Shaping an antibody Fv against a Cohnella adhesin

Our target, an adhesin from Cohnella or possibly one domain of it: MKISDEAKVILTSALAENDCDCLRVISEAYCCGPELSFELNKRQAHDTATTINGIVVVMDAQTTSKAENITITTNDVGELVMEDAGPSCCS

Our starting antibody Fv, with its heavy and light variable domains: VH: QVQLVQSGSELKKPGASVKVSCKASGYTFTNHDMNWVRQAPGQGLEWMGWIDGGTGKPTYAQGFTGRFVFSLDTSVSTAYLQISSLKAEDTAVYYCARSAFITLTRYGWIYQMDVWGQGTTVTVSS VL: DIQMTQSPSTLSASVGDRVTITCRASQSVYNGLAWYQQKPGKAPKLLIYKASSLQSGVPSRFSGSGSGTEFTLTISSLQPDDFATYYCQQSLYTPWTFGQGTKLEIK

This is the structural model for those sequences.
């Protein structure tokens, strides 16, 4: 999993303003299998966290392997986007 | 605590203009979008669009791209809705509502309007 | 635009009843679905976000379920304070759209 320098700036600001300190990775079941999403959140005592480009990311064993192909970056207008190399058959 | 306080009710004649204010407190104004939502008497909720608190760039829903103007004054953490050439069908309660970014997905951000202003009643009658 | 259709439009119930309100989207909105409560003369209040997540300060008798195109708001034991109009809203694809509302009335 990667976070671009541009995304880091936006995420750091968003985390501070929402009184949050991490991105929590959530795995949700869809027709082709699990898809990942990222929620602004607060760390819990039992969380397993890693730091990616200065951003604390909370993952569990289920989400860690699935996140390896994901990049959080910005598009041409400076909005956060998630790039995932994996296909989605529901789209 | 996060709070949105709107200006008071307005009674207007057709053809006039109105400017509704929405003053924010308890958060960094420039980090969120401000939404405008209309509710005509006895009707449901209708999203009018939003304005980016950081850039001041408005986005209007279809049907709100003419007489409706969103603006900001970031120095006083206030969003504005201006309606020109008022018509009787503009009679409604107008709400401001802050969006919170909650989840990034491969299909986009999921937003929620977590804090709402109390509403401003605009009445347009001859 | 994504059309959101609620059913029923009006529901009569008694204190203590279990109430279920359904919302259907014209295309998948995944879990980008919120529920609001509105009382007469008041602003809408966020109850549920992300289809099933309870907003802070909302009583646990409220719950949400569903994903994709079909969603449900449930009140497990209706209280006097719960008589209101309820709206679903999708928040994934602009323009964001609301259901037409469900008015919950005292039987």
């Amino acid at each position: 999993m990667k976070i671009s320098d541009e995304a880091k700036v936006i995420l750091t600001s968003a985390l501070a303003e929402n009184d949050c300190d991490c991105l929590r990775v959530i795995s949700e079941a869809y027709c082709c299998g699990p898809e990942l999403s990222f929620e602004l959140n607060k760390r819990q005592a039992h969380d397993t966290a890693t730091t990616i480009n200065g951003i604390v990311v909370v993952m569990d064993a289920q989400t860690t392997s699935k996140a390896e192909n994901i990049t959080i970056t910005t598009n041409d207008v400076g909005e956060l986007v998630m790039e995932d190399a994996g296909p989605s058959c529901c789209s | 605590q996060v709070q949105l306080v709107q200006s008071g009710s307005e009674l207007k004649k057709p053809g006039a203009s109105v400017k509704v204010s929405c003053k924010a407190s308890g958060y960094t104004f420039t980090n969120h979008d401000m939404n405008w939502v209309r509710q005509a008497p006895g009707q449901g909720l209708e999203w009018m669009g939003w304005i980016d608190g950081g850039t001041g760039k408005p986005t209007y829903a279809q049907g709100f791209t003419g007489r409706f103007v969103f603006s900001l004054d970031t120095s006083v953490s206030t969003a504005y809705l201006q309606i020109s050439s008022l018509k009787a069908e503009d009679t409604a309660v107008y709400y401001c509502a802050r969006s919170a970014f909650i989840t990034l997905t491969r299909y986009g951000w999921i937003y929620q309007m977590d804090v709402w202003g109390q509403g401003t009643t605009v009445t347009v009658s001859s | 635009d994504i059309q959101m259709t609620q059913s029923p439009s009006t529901l009569s119930a008694s204190v203590g009843d279990r109430v279920t309100i359904t919302c259907r989207a014209s295309q998948s909105v995944y879990n980008g679905l919120a529920w609001y409560q509105q009382k007469p003369g008041k602003a809408p209040k966020l109850l549920i976000y992300k289809a099933s997540s309870l907003q802070s300060g909302v009583p646990s008798r409220f719950s949400g379920s569903g994903s994709g195109t079909e969603f449900t708001l449930t009140i497990s034991s209706l209280q006097p304070d719960d008589f209101a109009t309820y709206y679903c809203q999708q928040s994934l694809y602009t323009p964001w759209t609301f259901g037409q509302g469900t008015k919950l009335e005292i039987k």

The site has three parts. Target residues Leu11, Ala14, Glu17 and Asn18 are helical. Strands supply Glu28, Glu35, the run from Ser37 to Leu40, and the greasy trio Ile72, Leu80 and Met82. Loops add Tyr30 and the stretch from Ala85 to Ser88.

Every structure here is a model, and every verdict on binding is a prediction drawn from the modeled interface, with nothing measured. Numbering runs sequentially along each chain, and antibody residues are labeled heavy or light. We compare each design with the parent, the best design so far. The first parent is the starting Fv, which the modeling cannot place reliably on the target.

1. We begin in CDR-H3 with heavy Arg106→His, which is predicted to leave binding about the same. A long, positive side chain gives way to a shorter, mostly neutral ring. Neither version settles on the target, so we have no contacts to compare, and the parent stays.

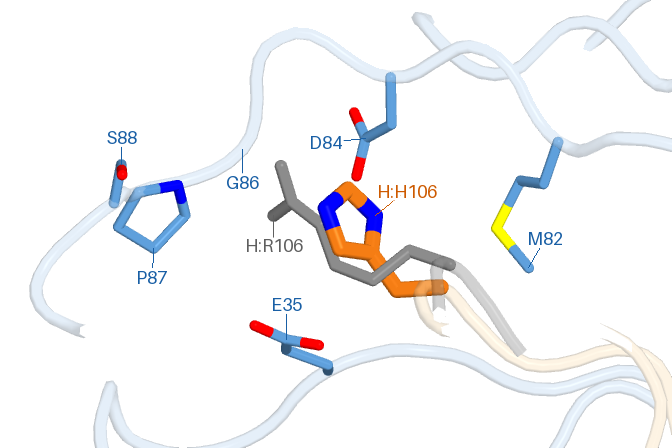
Heavy Arg106→His near target Glu35, Met82, Asp84 and Ser88, with the old side chain gray, the new one orange and target residues blue. Only one of the repeated predictions is pictured each time, with dashes for its possible hydrogen bonds; some don't hold up in repeat predictions, and the text doesn't count them.

2. Heavy Leu104→Thr, in the same loop, gives a poorer predicted binder. Threonine is smaller and more polar than leucine, and it branches right beside the backbone. Lost hydrophobic surface may be the cost, though that is a guess while both designs lack a dependable placement. We keep the leucine.

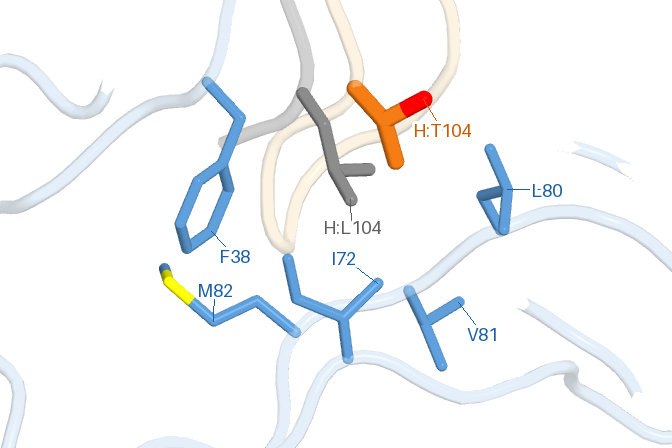
Heavy Leu104→Thr, shown with target Phe38, Ile72, Leu80, Val81 and Met82.

3. Heavy Arg106→Asn is predicted to impair binding. Asparagine gives up both charge and reach, but histidine gives up much of each without a penalty, so charge alone is a weak explanation. There are still no trustworthy contacts to consult, and the arginine stays.

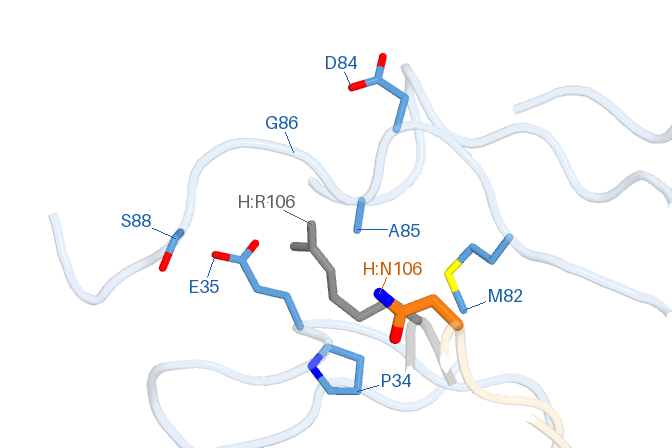
Heavy Arg106→Asn, with target residues including Glu35, Met82, Asp84 and Ser88.

4. In CDR-H1, heavy Asn31→Lys makes no real difference to predicted binding. The target is rich in acidic residues, yet an extra positive charge here leaves the Fv as unsettled as before. The swap is not kept.

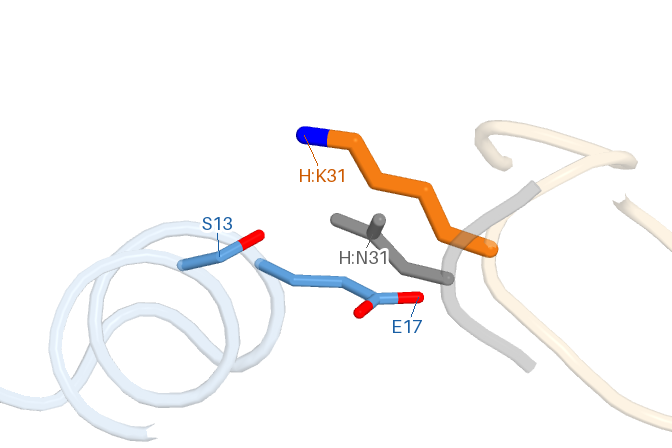
Heavy Asn31→Lys beside target Ser13 and Glu17.

5. The pair heavy His32→Lys/heavy Ile102→Val is predicted to improve binding greatly. We now have a well-defined complex to read. Heavy Lys32, in CDR-H1, hydrogen-bonds to Asn18 on the target's helix, a good job for a long side chain with a donor at its tip. Heavy Val102, in CDR-H3, only brushes target Phe38 and Glu39. The lysine may supply an anchor, or the smaller valine may let the loop settle; since they arrive together, we cannot credit either alone. Both go into the new parent.

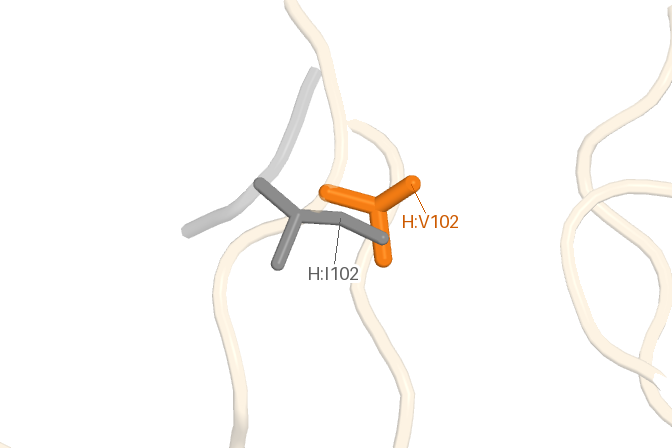
Heavy Ile102→Val, with no target residue near enough to be drawn.

6. Heavy Leu104→Ile yields a much poorer predicted binder. In the parent, the leucine rests against target Leu80 and Met82 while its backbone hydrogen-bonds to the backbone of target Phe38. With isoleucine, the complex loses its defined arrangement. These residues are isomers, so shape is the likely issue: isoleucine, like threonine, branches at the beta carbon, which may spoil the fit next to that backbone bond. Leucine remains.

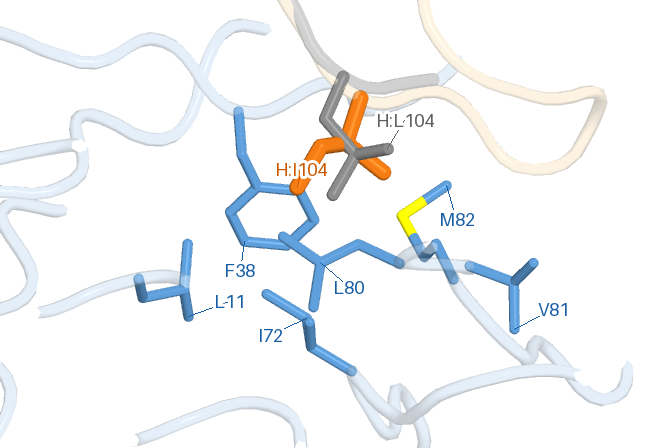
Heavy Leu104→Ile among target Leu11, Phe38, Ile72, Leu80 and Met82.

7. With heavy Asn31→Arg/heavy Arg106→Lys, the prediction is that binding is severely impaired. The parent's heavy Asn31 lies against target Glu17 and hydrogen-bonds to its backbone. Heavy Arg106 forms salt bridges with target Glu35 and Asp84, bonds to the Asp84 backbone, and leans on Met82, Asp84 and Ser88. After the swaps, the Fv has no reliable placement. Lysine keeps the charge but lacks arginine's broad array of donors, while arginine at heavy 31 may crowd the helix. Either or both could be responsible, and neither is kept.

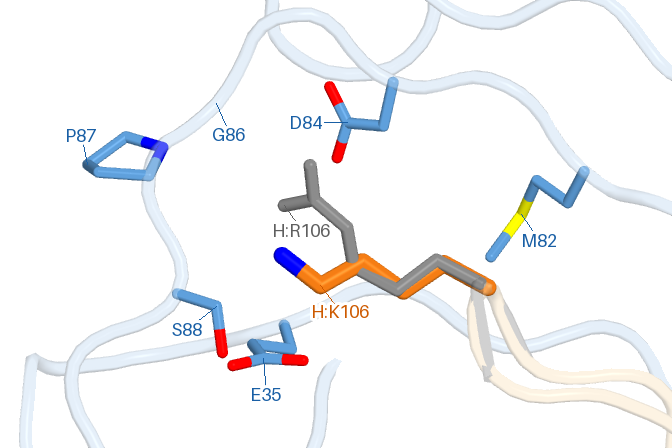
Heavy Arg106→Lys, shown with target Glu35, Met82, Asp84, Gly86, Pro87 and Ser88.

8. Heavy Phe101→Arg, in CDR-H3, makes a far better predicted binder. The phenylalanine sits against target Leu40, whereas the arginine only grazes target Ile10, Ala14, Asn18 and Leu40. Now look at its neighbors. Heavy Val102 gains a backbone-to-backbone hydrogen bond with target Leu40. Heavy Thr103 trades its hydrogen bonds to target Ser37 and the Phe38 backbone for close contact with Ser37 and Glu39, and heavy Arg106 loses its bond to the target's Asp84 backbone. One reading is that removing the ring lets the loop lie better along the target's strand. Positive charge may also help near an acidic protein, although the new arginine forms no salt bridge. This design becomes the parent.

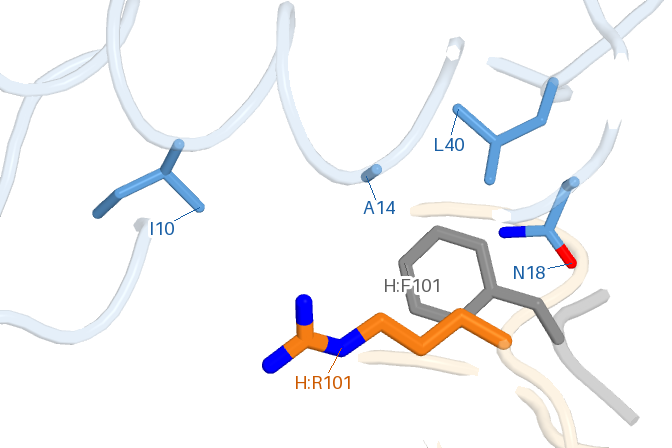
Heavy Phe101→Arg with target Ile10, Ala14, Asn18 and Leu40.

9. For heavy Leu104→Met/light Gln27→Tyr, predicted binding is essentially unchanged. Methionine preserves leucine's backbone bond to target Phe38 and its contact with target Ile72 and Leu80, and also reaches Val81 and Met82. Heavy Arg106 picks up a bond to the backbone of target Ala85. In CDR-L1, the old and new residues both just skim the target's C-terminal end. Methionine seems tolerated, plausibly because it is hydrophobic and unbranched, though we see it only in this pair. The added contacts bring no net gain, so the parent stands.

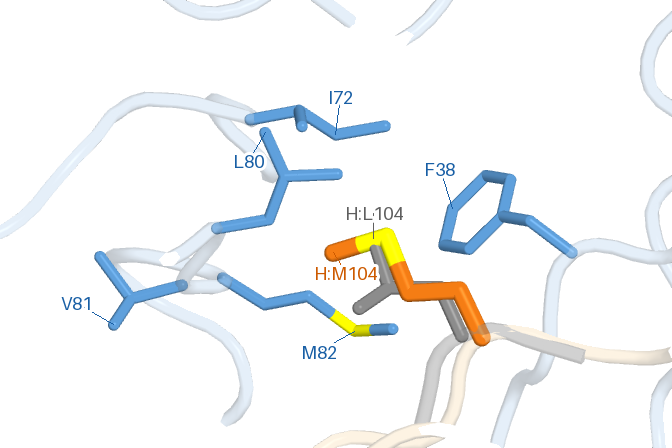
Heavy Leu104→Met against target Phe38, Ile72, Leu80, Val81 and Met82.

10. Heavy Tyr107→Ser, in CDR-H3, comes out level with the parent as a predicted binder. The tyrosine touches target Ser88 and hydrogen-bonds to it, while the serine makes no lasting contact. Apparently this interaction with a target loop is worth little, perhaps because water can satisfy the same groups. With nothing gained, we keep the tyrosine.

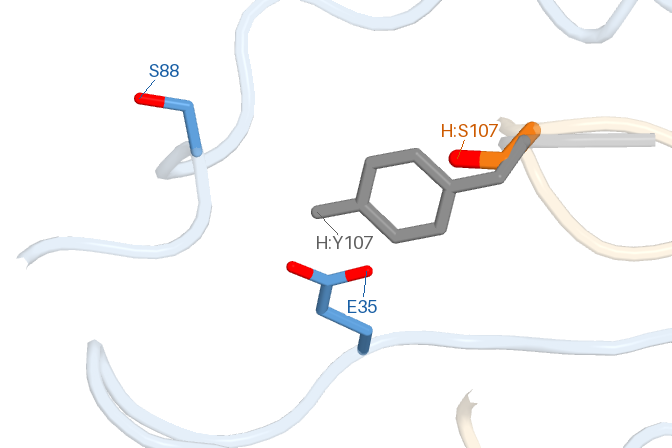
Heavy Tyr107→Ser near target Glu35 and Ser88.

11. Heavy Leu104→Arg is predicted to impair binding sharply. Leucine holds the backbone bond to target Phe38 and nestles against target Ile72 and Leu80; with arginine, no dependable complex emerges. Burying a charge among those hydrocarbon side chains is probably costly, however acidic the target is overall. We drop the swap.

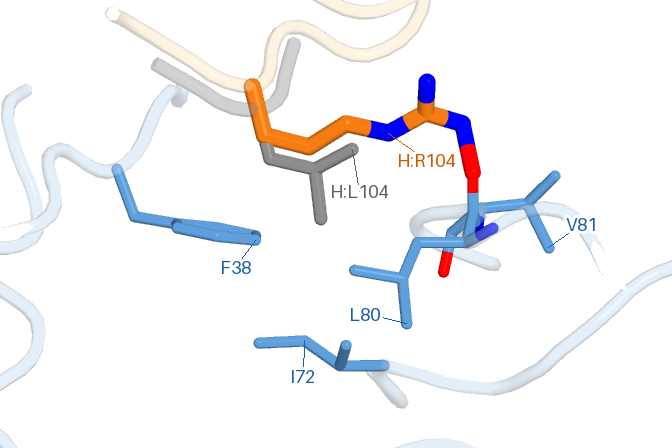
Heavy Leu104→Arg with target Phe38, Ile72, Leu80 and Val81.

12. Over in CDR-L1, light Tyr30→Gly leaves predicted binding about where it is. The light-chain tyrosine lies against the target's own Tyr30, which glycine hardly reaches. Meanwhile, heavy Lys32 gains a bond to the backbone of target Glu17, heavy Arg106 presses against target Glu35, and heavy Tyr107 hydrogen-bonds to that same glutamate. The ring may contribute little, or these adjustments may offset its loss. The parent is unchanged.

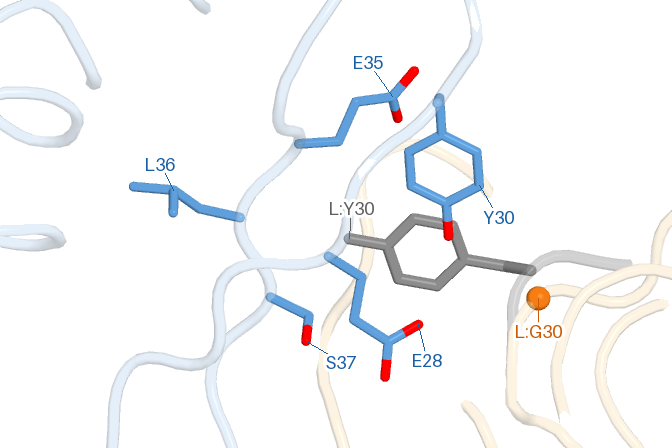
Light Tyr30→Gly beside target Glu28, Tyr30, Glu35, Leu36 and Ser37.

13. Light Tyr30→Leu is neither a better nor a poorer predicted binder. Leucine takes over the contact with target Tyr30, and heavy Lys32 again gains the bond to the target's Glu17 backbone. Taken with the glycine, this suggests a permissive position that needs no aromatic ring. We stay with the parent.

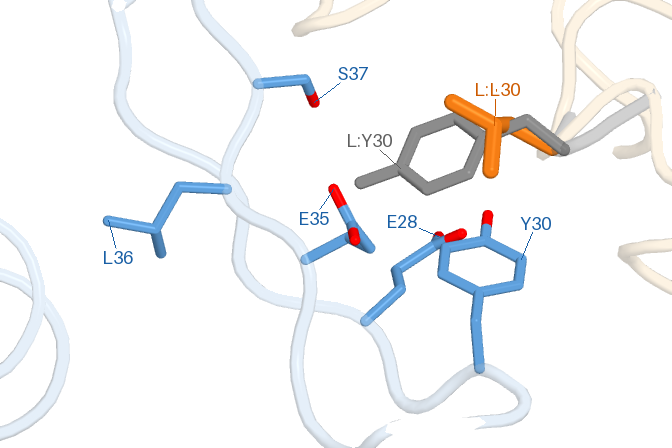
Light Tyr30→Leu beside target Glu28, Tyr30, Glu35, Leu36 and Ser37.

14. Heavy Leu104→Ser produces a far poorer predicted binder. Serine could in principle make leucine's backbone bond to target Phe38, but it is too small and polar to cover target Ile72 and Leu80, and the modeled complex becomes uncertain. We can infer that the backbone pairing needs a well-fitted hydrophobic side chain to support it. Leucine stays.

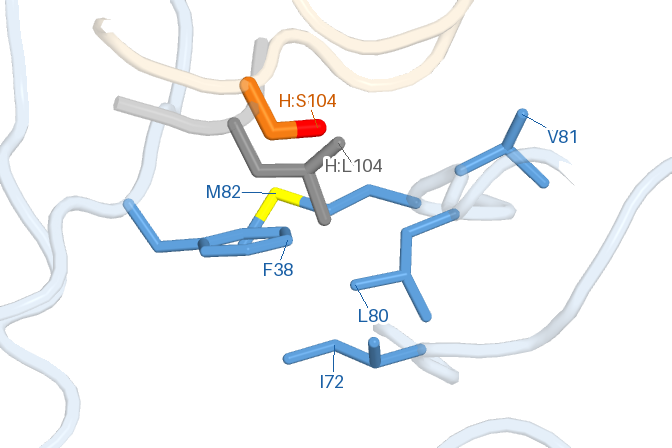
Heavy Leu104→Ser with target Phe38, Ile72, Leu80, Val81 and Met82.

15. Light Asn31→Lys, in CDR-L1, is predicted to improve binding. The asparagine hydrogen-bonds to target Glu28, and the lysine instead lies against that residue. A positive side chain near a glutamate is a plausible source of the gain, but no salt bridge appears, so the contacts do not fully explain it. We carry this swap forward.

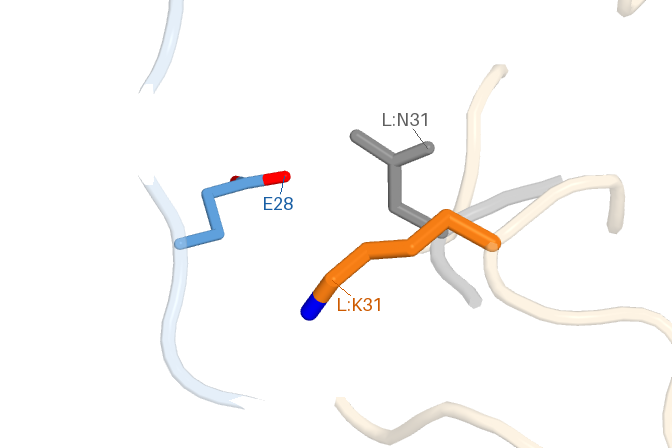
Light Asn31→Lys next to target Glu28.

That gives us the best design overall, carrying heavy His32→Lys/heavy Phe101→Arg/heavy Ile102→Val/light Asn31→Lys. It is a far better predicted binder than the starting Fv, and its interface is modeled with confidence.

Its sequences: VH: QVQLVQSGSELKKPGASVKVSCKASGYTFTNKDMNWVRQAPGQGLEWMGWIDGGTGKPTYAQGFTGRFVFSLDTSVSTAYLQISSLKAEDTAVYYCARSARVTLTRYGWIYQMDVWGQGTTVTVSS VL: DIQMTQSPSTLSASVGDRVTITCRASQSVYKGLAWYQQKPGKAPKLLIYKASSLQSGVPSRFSGSGSGTEFTLTISSLQPDDFATYYCQQSLYTPWTFGQGTKLEIK

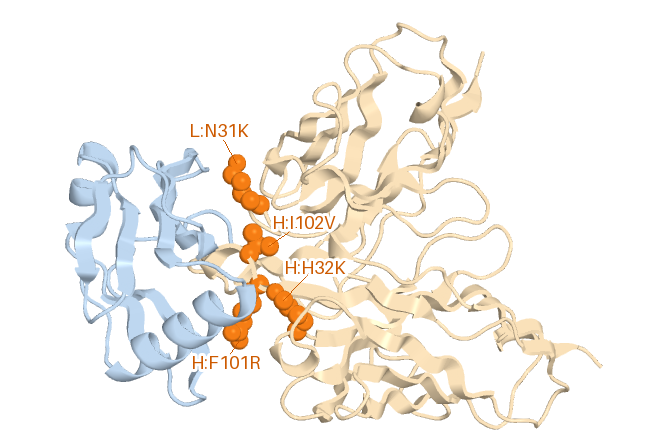
The whole final complex, with the target pale blue, the antibody pale orange and the side chains that differ from the start as orange spheres.

So what does this target want? The predictions favor a CDR-H3 that pairs with its strand, backbone to backbone, through heavy Val102 with target Leu40 and heavy Leu104 with target Phe38, while heavy Thr103 rests on target Ser37 and Glu39. Heavy 104 is the most demanding position tested. It calls for a sizable hydrophobic side chain without a beta branch, leucine or apparently methionine, facing target Leu80 and Met82. Heavy Trp109, never varied, adds hydrophobic contact with target Leu11, Leu40 and Leu80. At heavy 101, arginine is much preferred to phenylalanine, perhaps through its effect on the loop.

Around that core, the models favor well-placed positive side chains. Heavy Lys32 hydrogen-bonds to target Asn18 and the Glu17 backbone, and light Lys31 lies by target Glu28. Heavy Arg106 forms a salt bridge with target Glu35 and bonds to the backbone of target Gly86 and Pro87, while the untested light Lys50 pairs with target Glu39. Heavy 107 and light 30 look forgiving. The predictions argue against small polar, charged or beta-branched residues at heavy 104, and against combining arginine at heavy 31 with lysine at heavy 106.